Scientist: The target is hemolysin from Granulibacter bethesdensis: MKKRNFEEAKTRAELMLRDRVKFIEIPDDINILDDQFIQGDGFWIFFMNKNITLHPEDWFLKQFSAYIVGETGGGGYMRDLRKNPIELQKALDGLAIAYRSNTDK

The starting antibody Fv, with heavy (HC) and light (LC) chains each numbered sequentially, is: VH: QVQLLQGGAGLLKPSETLSLTCAVYGGSLSDYLWSWIRQPPGKGLEWIGEIAYRGRTNYNPSLESRISISVDTSKNQVFLRVRFVTAADTAVYFCSGKVEDLDTDPNPHIWGQGTMVTVSS VL: DIVMTQSPLSLPVTPGEPASISCRSSQSFDAFPASDFIVWYLQKPGQAPHLLIYLGSKLASGVPGRFSGSGSGTDFTLKISRVEVEDVGVYYCMQIYEPPLTFGQGTKLEIK

Backbone model:
């Protein structure tokens, strides 16, 4: 299987997030993804831009604002764990196992 | 502490419109995503739909053509209307609120006491 | 629509004994961990449901520590380590992954 490069992974994450924020006005001068990202073993994690204004009714989007893109396919979303480094490392380890198996197929 | 007190007519004839209110005390409509849930006698729970303070709604597709959910910010109230009721709409109806931040709120989901609605033959 | 299937539907238990309630989703969640999208409620006789567990494992305020939640993939579990008489009622799981939000059928916990 052909692996996604960074630009392809970023584009996929932008499509995933754009679908979830279609009811929200986003300023033309900001990107929908945060500049920070994580490259893991077989996957990428992108984050919603923190400067996007959310209202209380957007709690699900606020709570689950990280986007997983597999190098050879697959993806999903999760809580943004950047402020929880122990939980983040556990998530990265688990995702590496899941996405390394994908790349072997 | 936030309390939800429900009101509205509980006995209807077929084809009438069900109208229910949910009054919010001790809190603000803007703090929650508001939902209606119903429970037919002896049966499980069914999500009817939700409304955000700013007016965005999301309805269960099975009911979408017959329902509307609205808010009145001046009265701090949430409303449910179900048009063209039948016996199948007989149930206890609950309003419920879900808070913005699940990580920090120790009781993120609150429920009203329920209103029994009976649709006669 | 995501169908949530609970088992068992009826659960007679002797006070002091453990109890376990299963909830299964009809499709996987494209999310990690999947259990973050499961909520558990208890409806005591004659009352509205009240929240027990959210984000898969967090206890709501006032919920005793004998309650716990877990799960992965499509399989989720509520456990009570030592059932008390006050635990009687109907337990519901609910998914919050995508609308329409859907509940399991309920598990009626009764004292033998």
């Amino acid at each position: 299987m052909k692996k996604r490069n960074f630009e392809e992974a970023k584009t996929r994450a932008e499509l995933m997030l754009r679908d979830r924020v279609k009811f929200i006005e986003i300023p033309d001068d900001i990107n929908i993804l945060d500049d920070q990202f994580i490259q893991g073993d077989g996957f990428w994690i992108f984050f919603m831009n923190k400067n996007i204004t959310l209202h209380p009714e957007d709690w699900f989007l606020k709570q689950f604002s990280a986007y997983i893109v597999g190098e050879t396919g697959g993806g999903g979303y999760m809580r943004d764990l950047r402020k929880n480094p122990i939980e983040l490392q556990k998530a990265l380890d688990g995702l590496a196992i899941a996405y390394r198996s994908n790349t072997d197929k | 502490q936030v309390q939800l007190l429900q009101g509205g007519a509980g006995l209807l004839k077929p084809s009438e419109t069900l109208s229910l209110t949910c009054a919010v005390y001790g809190g603000s409509l803007s703090d929650y995503l508001w939902s209606w849930i119903r429970q037919p006698p002896g049966k499980g729970l069914e999500w009817i739909g939700e409304i955000a303070y700013r007016g965005r709604t999301n309805y269960n597709p099975s009911l979408e053509s017959r329902i509307s959910i609205s808010v009145d910010t001046s009265k701090n109230q949430v409303f449910l209307r179900v048009r063209f009721v039948t016996a199948a709409d007989t149930a206890v109806y609950f309003c419920s609120g879900k808070v913005e931040d699940l990580d920090t709120d120790p009781n993120p989901h609150i429920w009203g006491q329920g209103t029994m609605v009976t649709v006669s033959s | 629509d995501i169908v949530m299937t609970q088992s068992p539907l009826s659960l007679p238990v002797t006070p002091g004994e453990p109890a376990s309630i299963s909830c299964r989703s009809s499709q996987s969640f494209d999310a990690f961990p999947a259990s973050d999208f499961i909520v558990w409620y208890l409806q005591k006789p004659g009352q509205a449901p009240h929240l027990l567990i959210y984000l898969g494992s967090k206890l709501a305020s006032g919920v005793p520590g004998r309650f716990s939640g877990s799960g992965s993939g499509t399989d989720f579990t509520l456990k009570i380590s030592r059932v008390e008489v006050e635990d009687v009622g109907v337990y519901y799981c609910m998914q919050i992954y995508e609308p329409p939000l859907t509940f399991g059928q309920g598990t009626k916990l009764e004292i033998k």

Colleague: All structures and binding effects here are computed estimates, untested by experiment.

Scientist: HC Glu100 touches target Pro56 and Trp59 and forms a salt bridge with Lys62. LC Phe32 rests against target Ala91 and Leu95, with a backbone hydrogen bond to Tyr77. How does HC p.Glu100Tyr/LC p.Phe32Tyr look for binding?

Colleague: Promising: predicted binding improves, and this candidate becomes the template for further changes. HC Tyr100 trades the salt bridge for contact with target Glu57, while LC Tyr32 keeps the old contacts and adds target Gly94. Broader aromatic packing may help, but neither change can be credited alone.

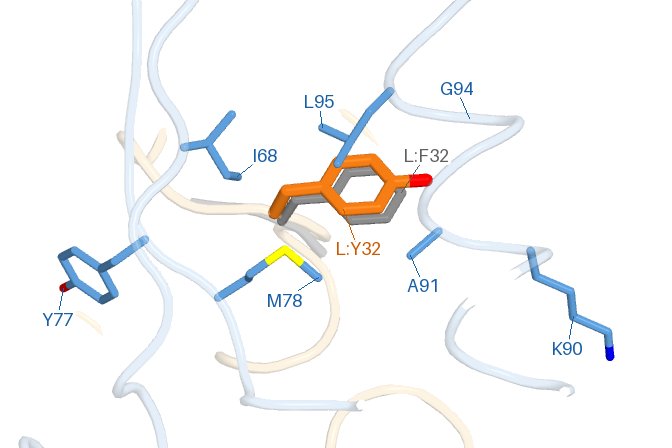
LC p.Phe32Tyr, with the old side chain gray, the new one orange, and target residues including Tyr77, Ala91, Gly94 and Leu95 blue. The close-ups each come from a single predicted structure, whose polar contacts are dashed; only those that persist from model to model count as bonds in the text.

Scientist: LC Ala31 lies against target Tyr77. Does LC p.Ala31Gly improve the fit?

Colleague: Yes, modelled binding improves, and the template takes the change. Glycine only grazes target Gly76 and Tyr77, while HC Leu33 regains a contact with target Trp59. Glycine's backbone freedom may let CDR-L1 settle more comfortably.

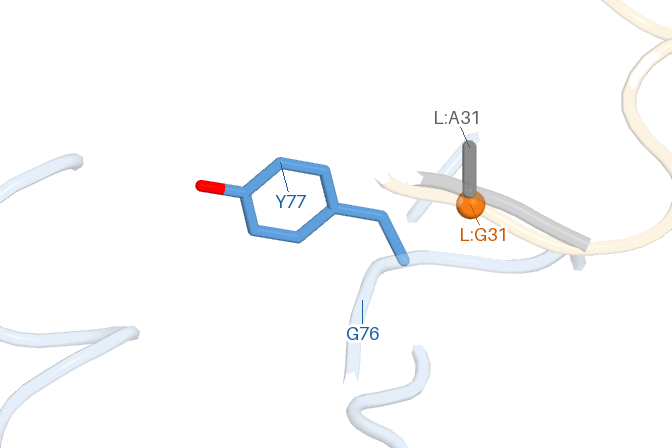
LC p.Ala31Gly beside target Gly76 and Tyr77.

Scientist: HC Tyr32 brushes target Pro56, and LC Phe37 nestles against target Phe60 and Phe64. Is HC p.Tyr32Phe/LC p.Phe37Tyr neutral for binding?

Colleague: No, it's predicted to be detrimental, so the template stays. HC Phe32 makes no lasting contact. LC Tyr37 keeps both aromatic partners and hydrogen-bonds to the backbone of target Tyr77. Burying its hydroxyl might cost more than that bond returns.

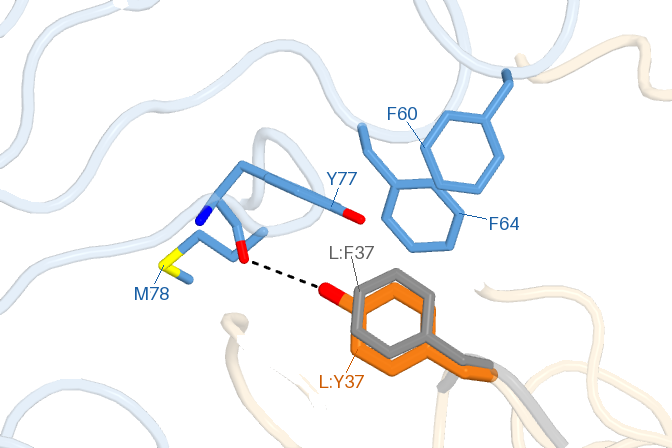
LC p.Phe37Tyr among target Phe60, Phe64 and Tyr77.

Scientist: HC Tyr100 contacts target His55, Pro56, Trp59 and Lys62, while LC Gly31 skims target Gly76 and Tyr77. What does HC p.Tyr100Ser/LC p.Gly31Pro do to affinity?

Colleague: It lowers predicted affinity sharply. Serine keeps only target Pro56 and Trp59. Proline touches target Tyr77, but LC Asp30 loses its backbone hydrogen bond to that residue. Both the smaller side chain and a stiffened loop could contribute.

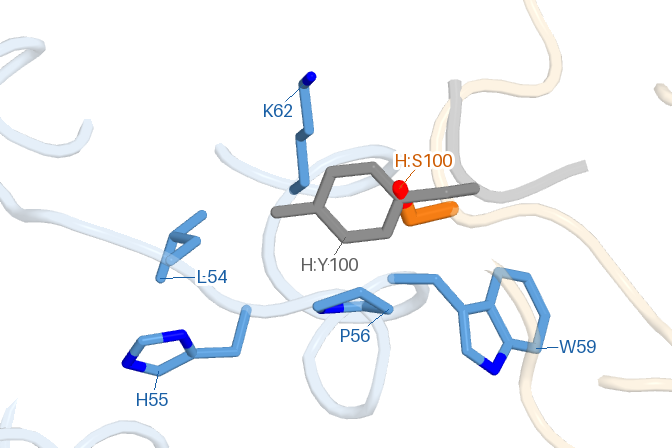
HC p.Tyr100Ser with target His55, Pro56, Trp59 and Lys62.

Scientist: HC Leu33 sits against target Trp59, and LC Leu55 against target Gln63, Phe64 and Arg79. Pick the word for binding with HC p.Leu33His/LC p.Leu55Arg: stronger or weaker?

Colleague: Much weaker, in the prediction. Histidine still touches target Trp59 and adds a hydrogen bond to it. LC Arg55, however, gives up target Gln63 and Phe64 and brings positive charge close to Arg79, so repulsion and lost packing are plausible causes.

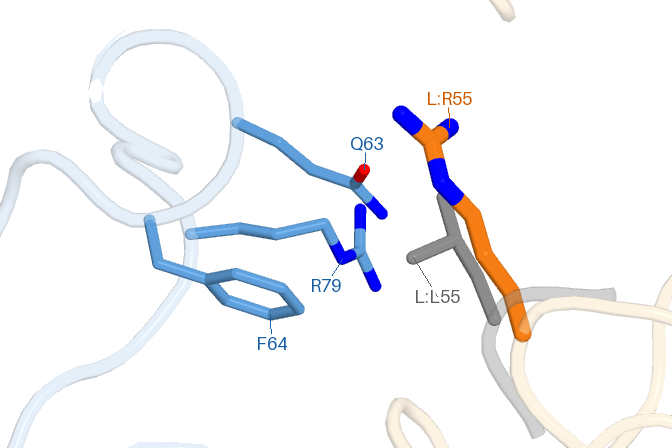
LC p.Leu55Arg near target Gln63, Phe64 and Arg79.

Scientist: LC Gly31 lies at the edge of target Gly76 and Tyr77, and LC Ile96, in CDR-L3, meets target Trp59. What's the binding outcome of LC p.Gly31Arg/p.Ile96Asp?

Colleague: A large predicted reduction. This candidate can't be placed reliably on the target, so its contacts are unknown. Arginine may crowd the loop, and aspartate may be a poor substitute for a hydrophobic partner to tryptophan.

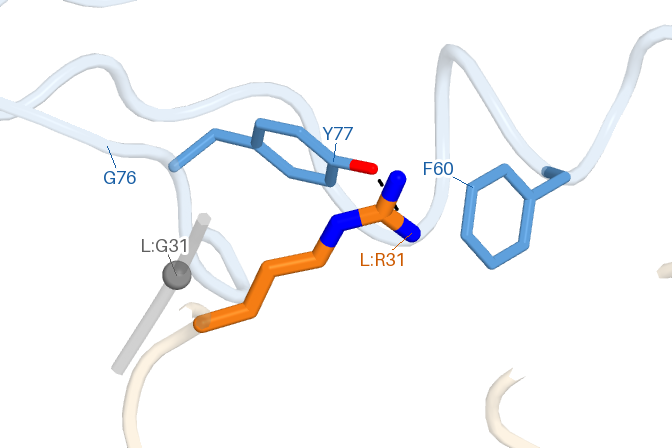
LC p.Gly31Arg with target Phe60, Gly76 and Tyr77.

Scientist: LC Tyr32 bonds to the backbone of target Tyr77 and covers Ala91, Gly94 and Leu95. LC Asp36 touches target Phe64 and forms a salt bridge with Arg79. How does LC p.Tyr32Asp/p.Asp36Arg look?

Colleague: Poor; computed binding deteriorates greatly, and no dependable arrangement of the complex emerges. Judging from the template, aspartate would put charge against a nonpolar helix face, and arginine would turn an attraction into repulsion.

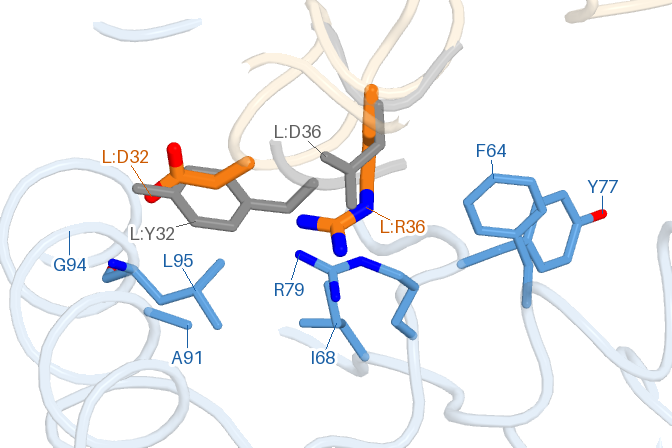
LC p.Tyr32Asp/p.Asp36Arg laid onto the template's pose, with target Phe64, Tyr77, Arg79 and Leu95.

Scientist: HC Lys98 and Asn107, in CDR-H3, have no consistent contact with the target. Does HC p.Lys98Val/p.Asn107Glu improve complementarity?

Colleague: Predicted binding does improve, making this the new template. Neither new residue steadily touches the target, although LC Tyr97 gains a backbone hydrogen bond to target Arg20. Contacts at the changed positions don't explain the gain; loop shape or overall charge might.

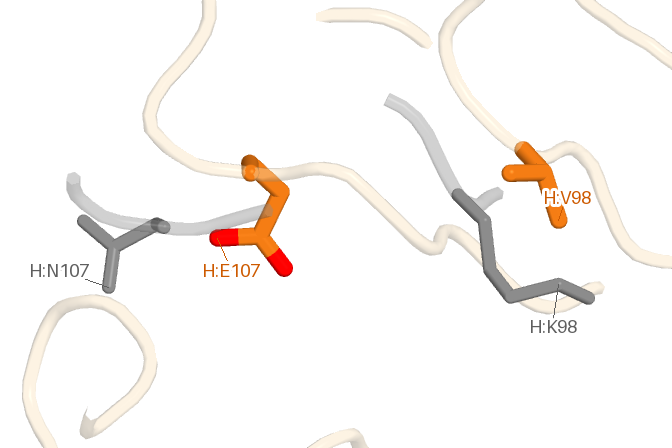
HC p.Lys98Val/p.Asn107Glu, with no target residue close enough to draw.

Scientist: HC Tyr32 just reaches target Pro56, and LC Phe37 now contacts target Phe60, Phe64 and Tyr77. Is HC p.Tyr32Met/LC p.Phe37Asn neutral?

Colleague: No, it's strongly detrimental in the model. Methionine finds no stable partner, and asparagine only brushes target Gln63 and Phe64. LC Asp36, Leu55 and Ile96 all lose target Phe64. New salt bridges elsewhere, to target Arg20 and Glu87, apparently can't replace that packing.

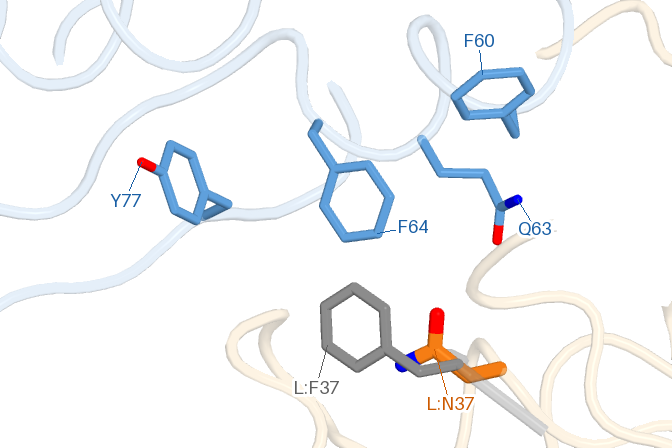
LC p.Phe37Asn with target Phe60, Gln63, Phe64 and Tyr77.

Scientist: HC His109 has no steady target partner, and HC Tyr32 has only its light touch on target Pro56. What does HC p.Tyr32Met/p.His109Arg do to affinity?

Colleague: It's expected to lower it. Methionine grazes target Pro56, and arginine makes no lasting contact. LC Tyr97 loses its bond to target Arg20, while HC Leu102 gains a backbone bond to target Lys62. These shifts offer no clear explanation.

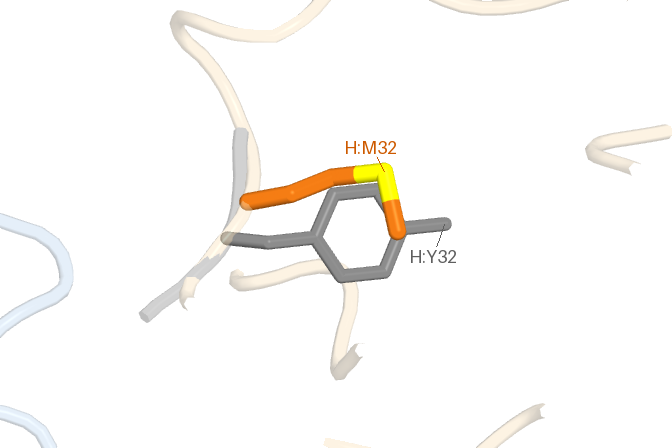
HC p.Tyr32Met, with no target residue near enough to show.

Scientist: Take LC p.Phe37Asn alone, replacing the ring that meets target Phe60, Phe64 and Tyr77. Stronger or weaker?

Colleague: Predicted binding is far weaker. Asparagine hardly reaches target Phe64, and LC Leu55 and Ile96 lose that residue too. This change is damaging by itself, probably because a small polar side chain can't fill the aromatic cluster.

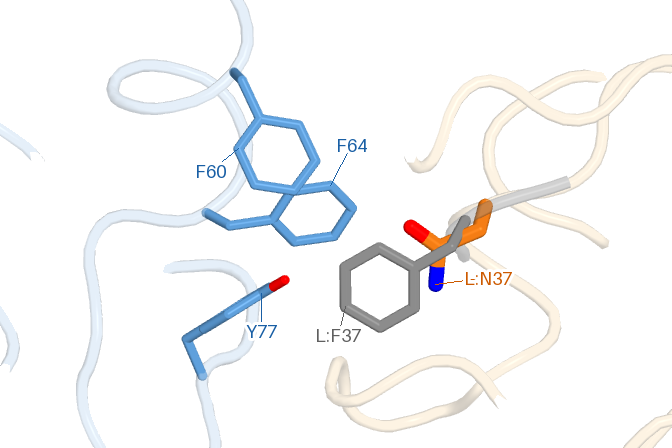
LC p.Phe37Asn beside target Phe60, Phe64 and Tyr77.

Scientist: LC Asp30 pairs backbone to backbone with target Tyr77, part of the aromatic cluster that LC Phe37 touches. What's the outcome of LC p.Asp30Leu/p.Phe37Asn?

Colleague: A steep reduction in modelled binding. Leucine keeps the backbone bond and adds packing against target Tyr77, but the contacts around target Phe64 fall away again. The added contact evidently doesn't make up for the missing ring.

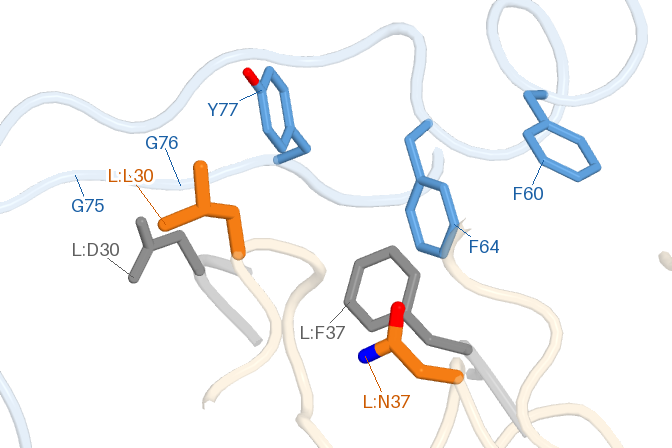
LC p.Asp30Leu/p.Phe37Asn with target Phe60, Phe64, Gly76 and Tyr77.

Scientist: How does HC p.Tyr32Met look alone, given the tyrosine's faint contact with target Pro56?

Colleague: Unremarkable, with predicted binding about unchanged, so the template stays. Methionine keeps that faint contact, and LC Tyr97's bond to target Arg20 disappears at little apparent cost. That points to HC p.His109Arg as the likelier liability in their earlier pairing.

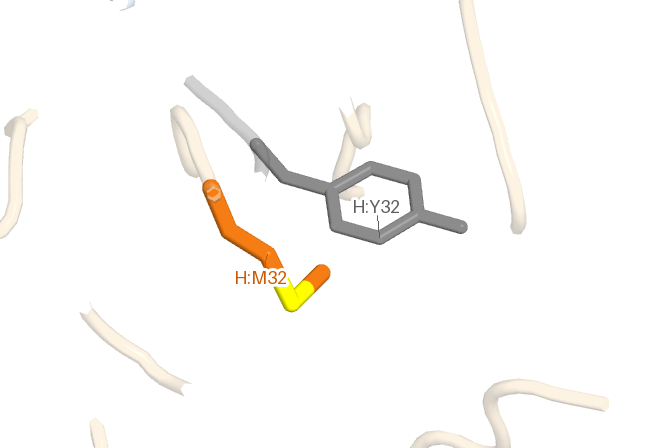
HC p.Tyr32Met, with no target residue within drawing range.

Scientist: HC Tyr100 now only skims target Lys62. LC Tyr32 bonds to target Tyr77's backbone and lies against Ala91 and Leu95. Does HC p.Tyr100Pro/LC p.Tyr32Met improve complementarity?

Colleague: No, computed binding worsens greatly. Proline touches target Pro56, and methionine keeps the backbone bond while contacting target Ile68 and Leu95. CDR-H3 gains contacts, but LC Asp30 loses its bond to target Tyr77 and LC Leu55 loses target Phe64. A reshaped CDR-H3 or the loss of either ring could be responsible.

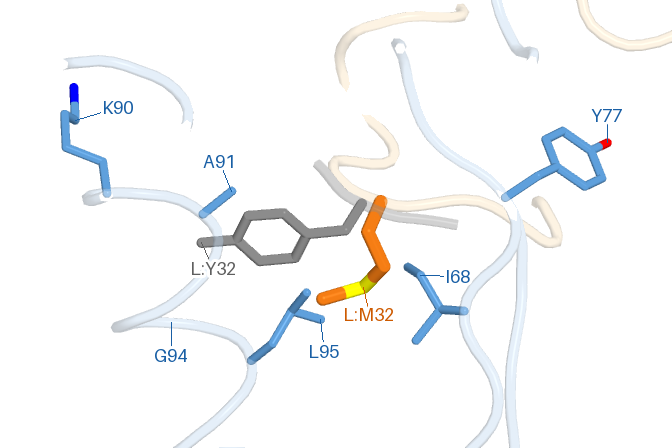
LC p.Tyr32Met among target Ile68, Tyr77, Ala91 and Leu95.

Scientist: HC Leu102 has no persistent contact in this template, while LC Asp36 touches target Phe64 and pairs with Arg79. Is HC p.Leu102Tyr/LC p.Asp36Tyr neutral?

Colleague: No, it's predicted to be highly detrimental. The complex is too uncertain for new contacts to be read. Tyrosine can't supply aspartate's negative charge, and added bulk at either position may also interfere.

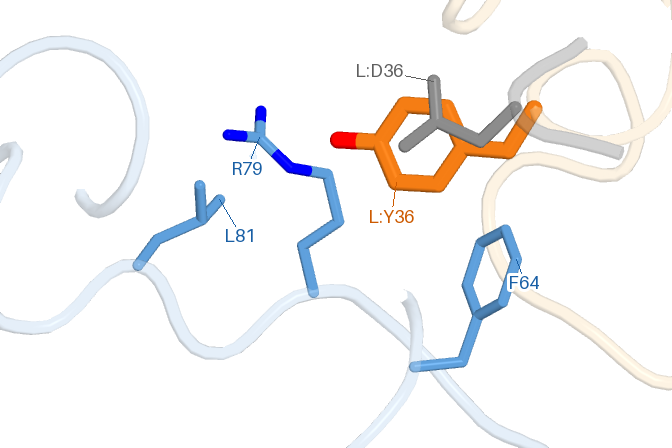
LC p.Asp36Tyr with target Phe64, Arg79 and Leu81.

Scientist: HC p.Tyr32Phe removes the hydroxyl from the residue brushing target Pro56. What does that alone do to affinity?

Colleague: Nothing meaningful; predicted affinity holds steady, and the template is kept. Phenylalanine still brushes target Pro56, though LC Tyr97's bond to target Arg20 goes. This suggests LC p.Phe37Tyr caused their earlier joint decline, although the template differed then.

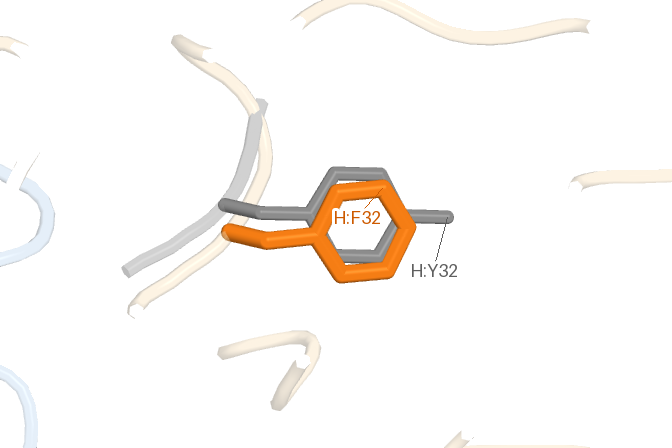
HC p.Tyr32Phe, with no target residue close enough to appear.

Scientist: HC p.Leu102Tyr/LC p.Asp36Ile replaces a leucine without a steady partner and the aspartate engaging target Phe64 and Arg79. Stronger or weaker?

Colleague: Much weaker, as modelled. Tyrosine meets target Gln63, and CDR-H3 gains backbone hydrogen bonds to target Trp59 and Gln63. Isoleucine keeps target Phe64 but loses the salt bridge. Every replacement of LC Asp36 removes its negative charge, a plausible shared cause, though none comes alone.

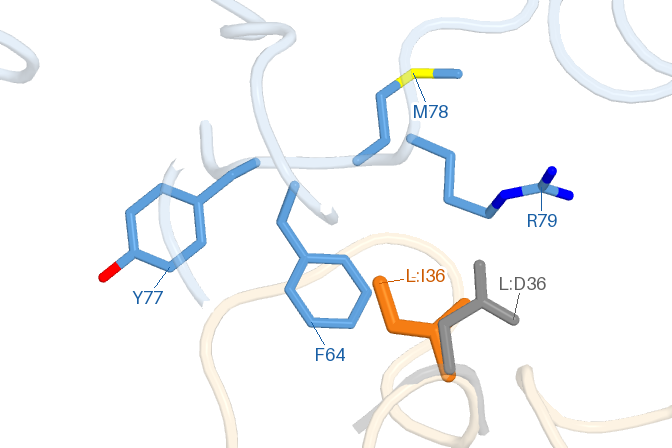
LC p.Asp36Ile near target Phe64, Tyr77 and Arg79.

Scientist: Which candidate is best overall?

Colleague: The one carrying HC p.Lys98Val/p.Glu100Tyr/p.Asn107Glu and LC p.Ala31Gly/p.Phe32Tyr. Its predicted binding is far better than the starting antibody's, with moderate confidence in the interface. Its sequence is: VH: QVQLLQGGAGLLKPSETLSLTCAVYGGSLSDYLWSWIRQPPGKGLEWIGEIAYRGRTNYNPSLESRISISVDTSKNQVFLRVRFVTAADTAVYFCSGVVYDLDTDPEPHIWGQGTMVTVSS VL: DIVMTQSPLSLPVTPGEPASISCRSSQSFDGYPASDFIVWYLQKPGQAPHLLIYLGSKLASGVPGRFSGSGSGTDFTLKISRVEVEDVGVYYCMQIYEPPLTFGQGTKLEIK

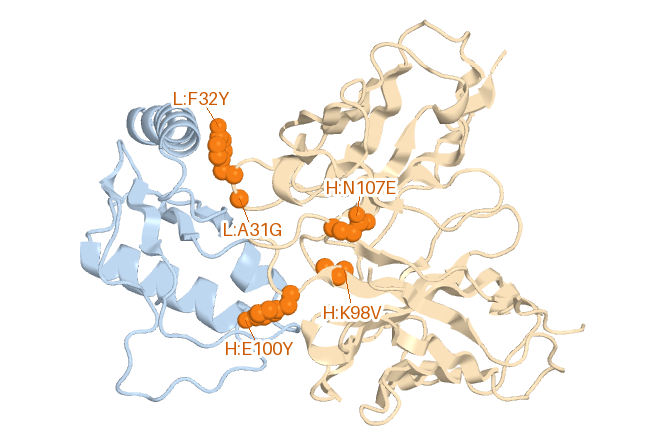
The whole final complex, with the target pale blue, the binder pale orange, and side chains that differ from the start as orange spheres.

Scientist: What does this target want from a binder?

Colleague: The predictions favor hydrophobic cover for target Trp59, Phe60, Phe64 and Tyr77. The clearest preference is phenylalanine at LC 37, supported by LC Leu55, LC Ile96 and HC Leu33. They also favor a CDR-L1 that pairs its backbone with target Tyr77, with glycine at LC 31 and probably an aromatic ring at LC 32 against target Ala91 and Leu95.

Paired changes suggest keeping LC Asp36 opposite target Arg79, tyrosine at HC 100, and HC Val98 with Glu107. HC 32 tolerates phenylalanine or methionine without benefit. The models argue against polar replacements in the aromatic cluster and, less directly, against positive charge near target Arg79 or proline at LC 31 or HC 100. In these predictions, extra hydrogen bonds and salt bridges elsewhere don't compensate for lost packing around target Phe64.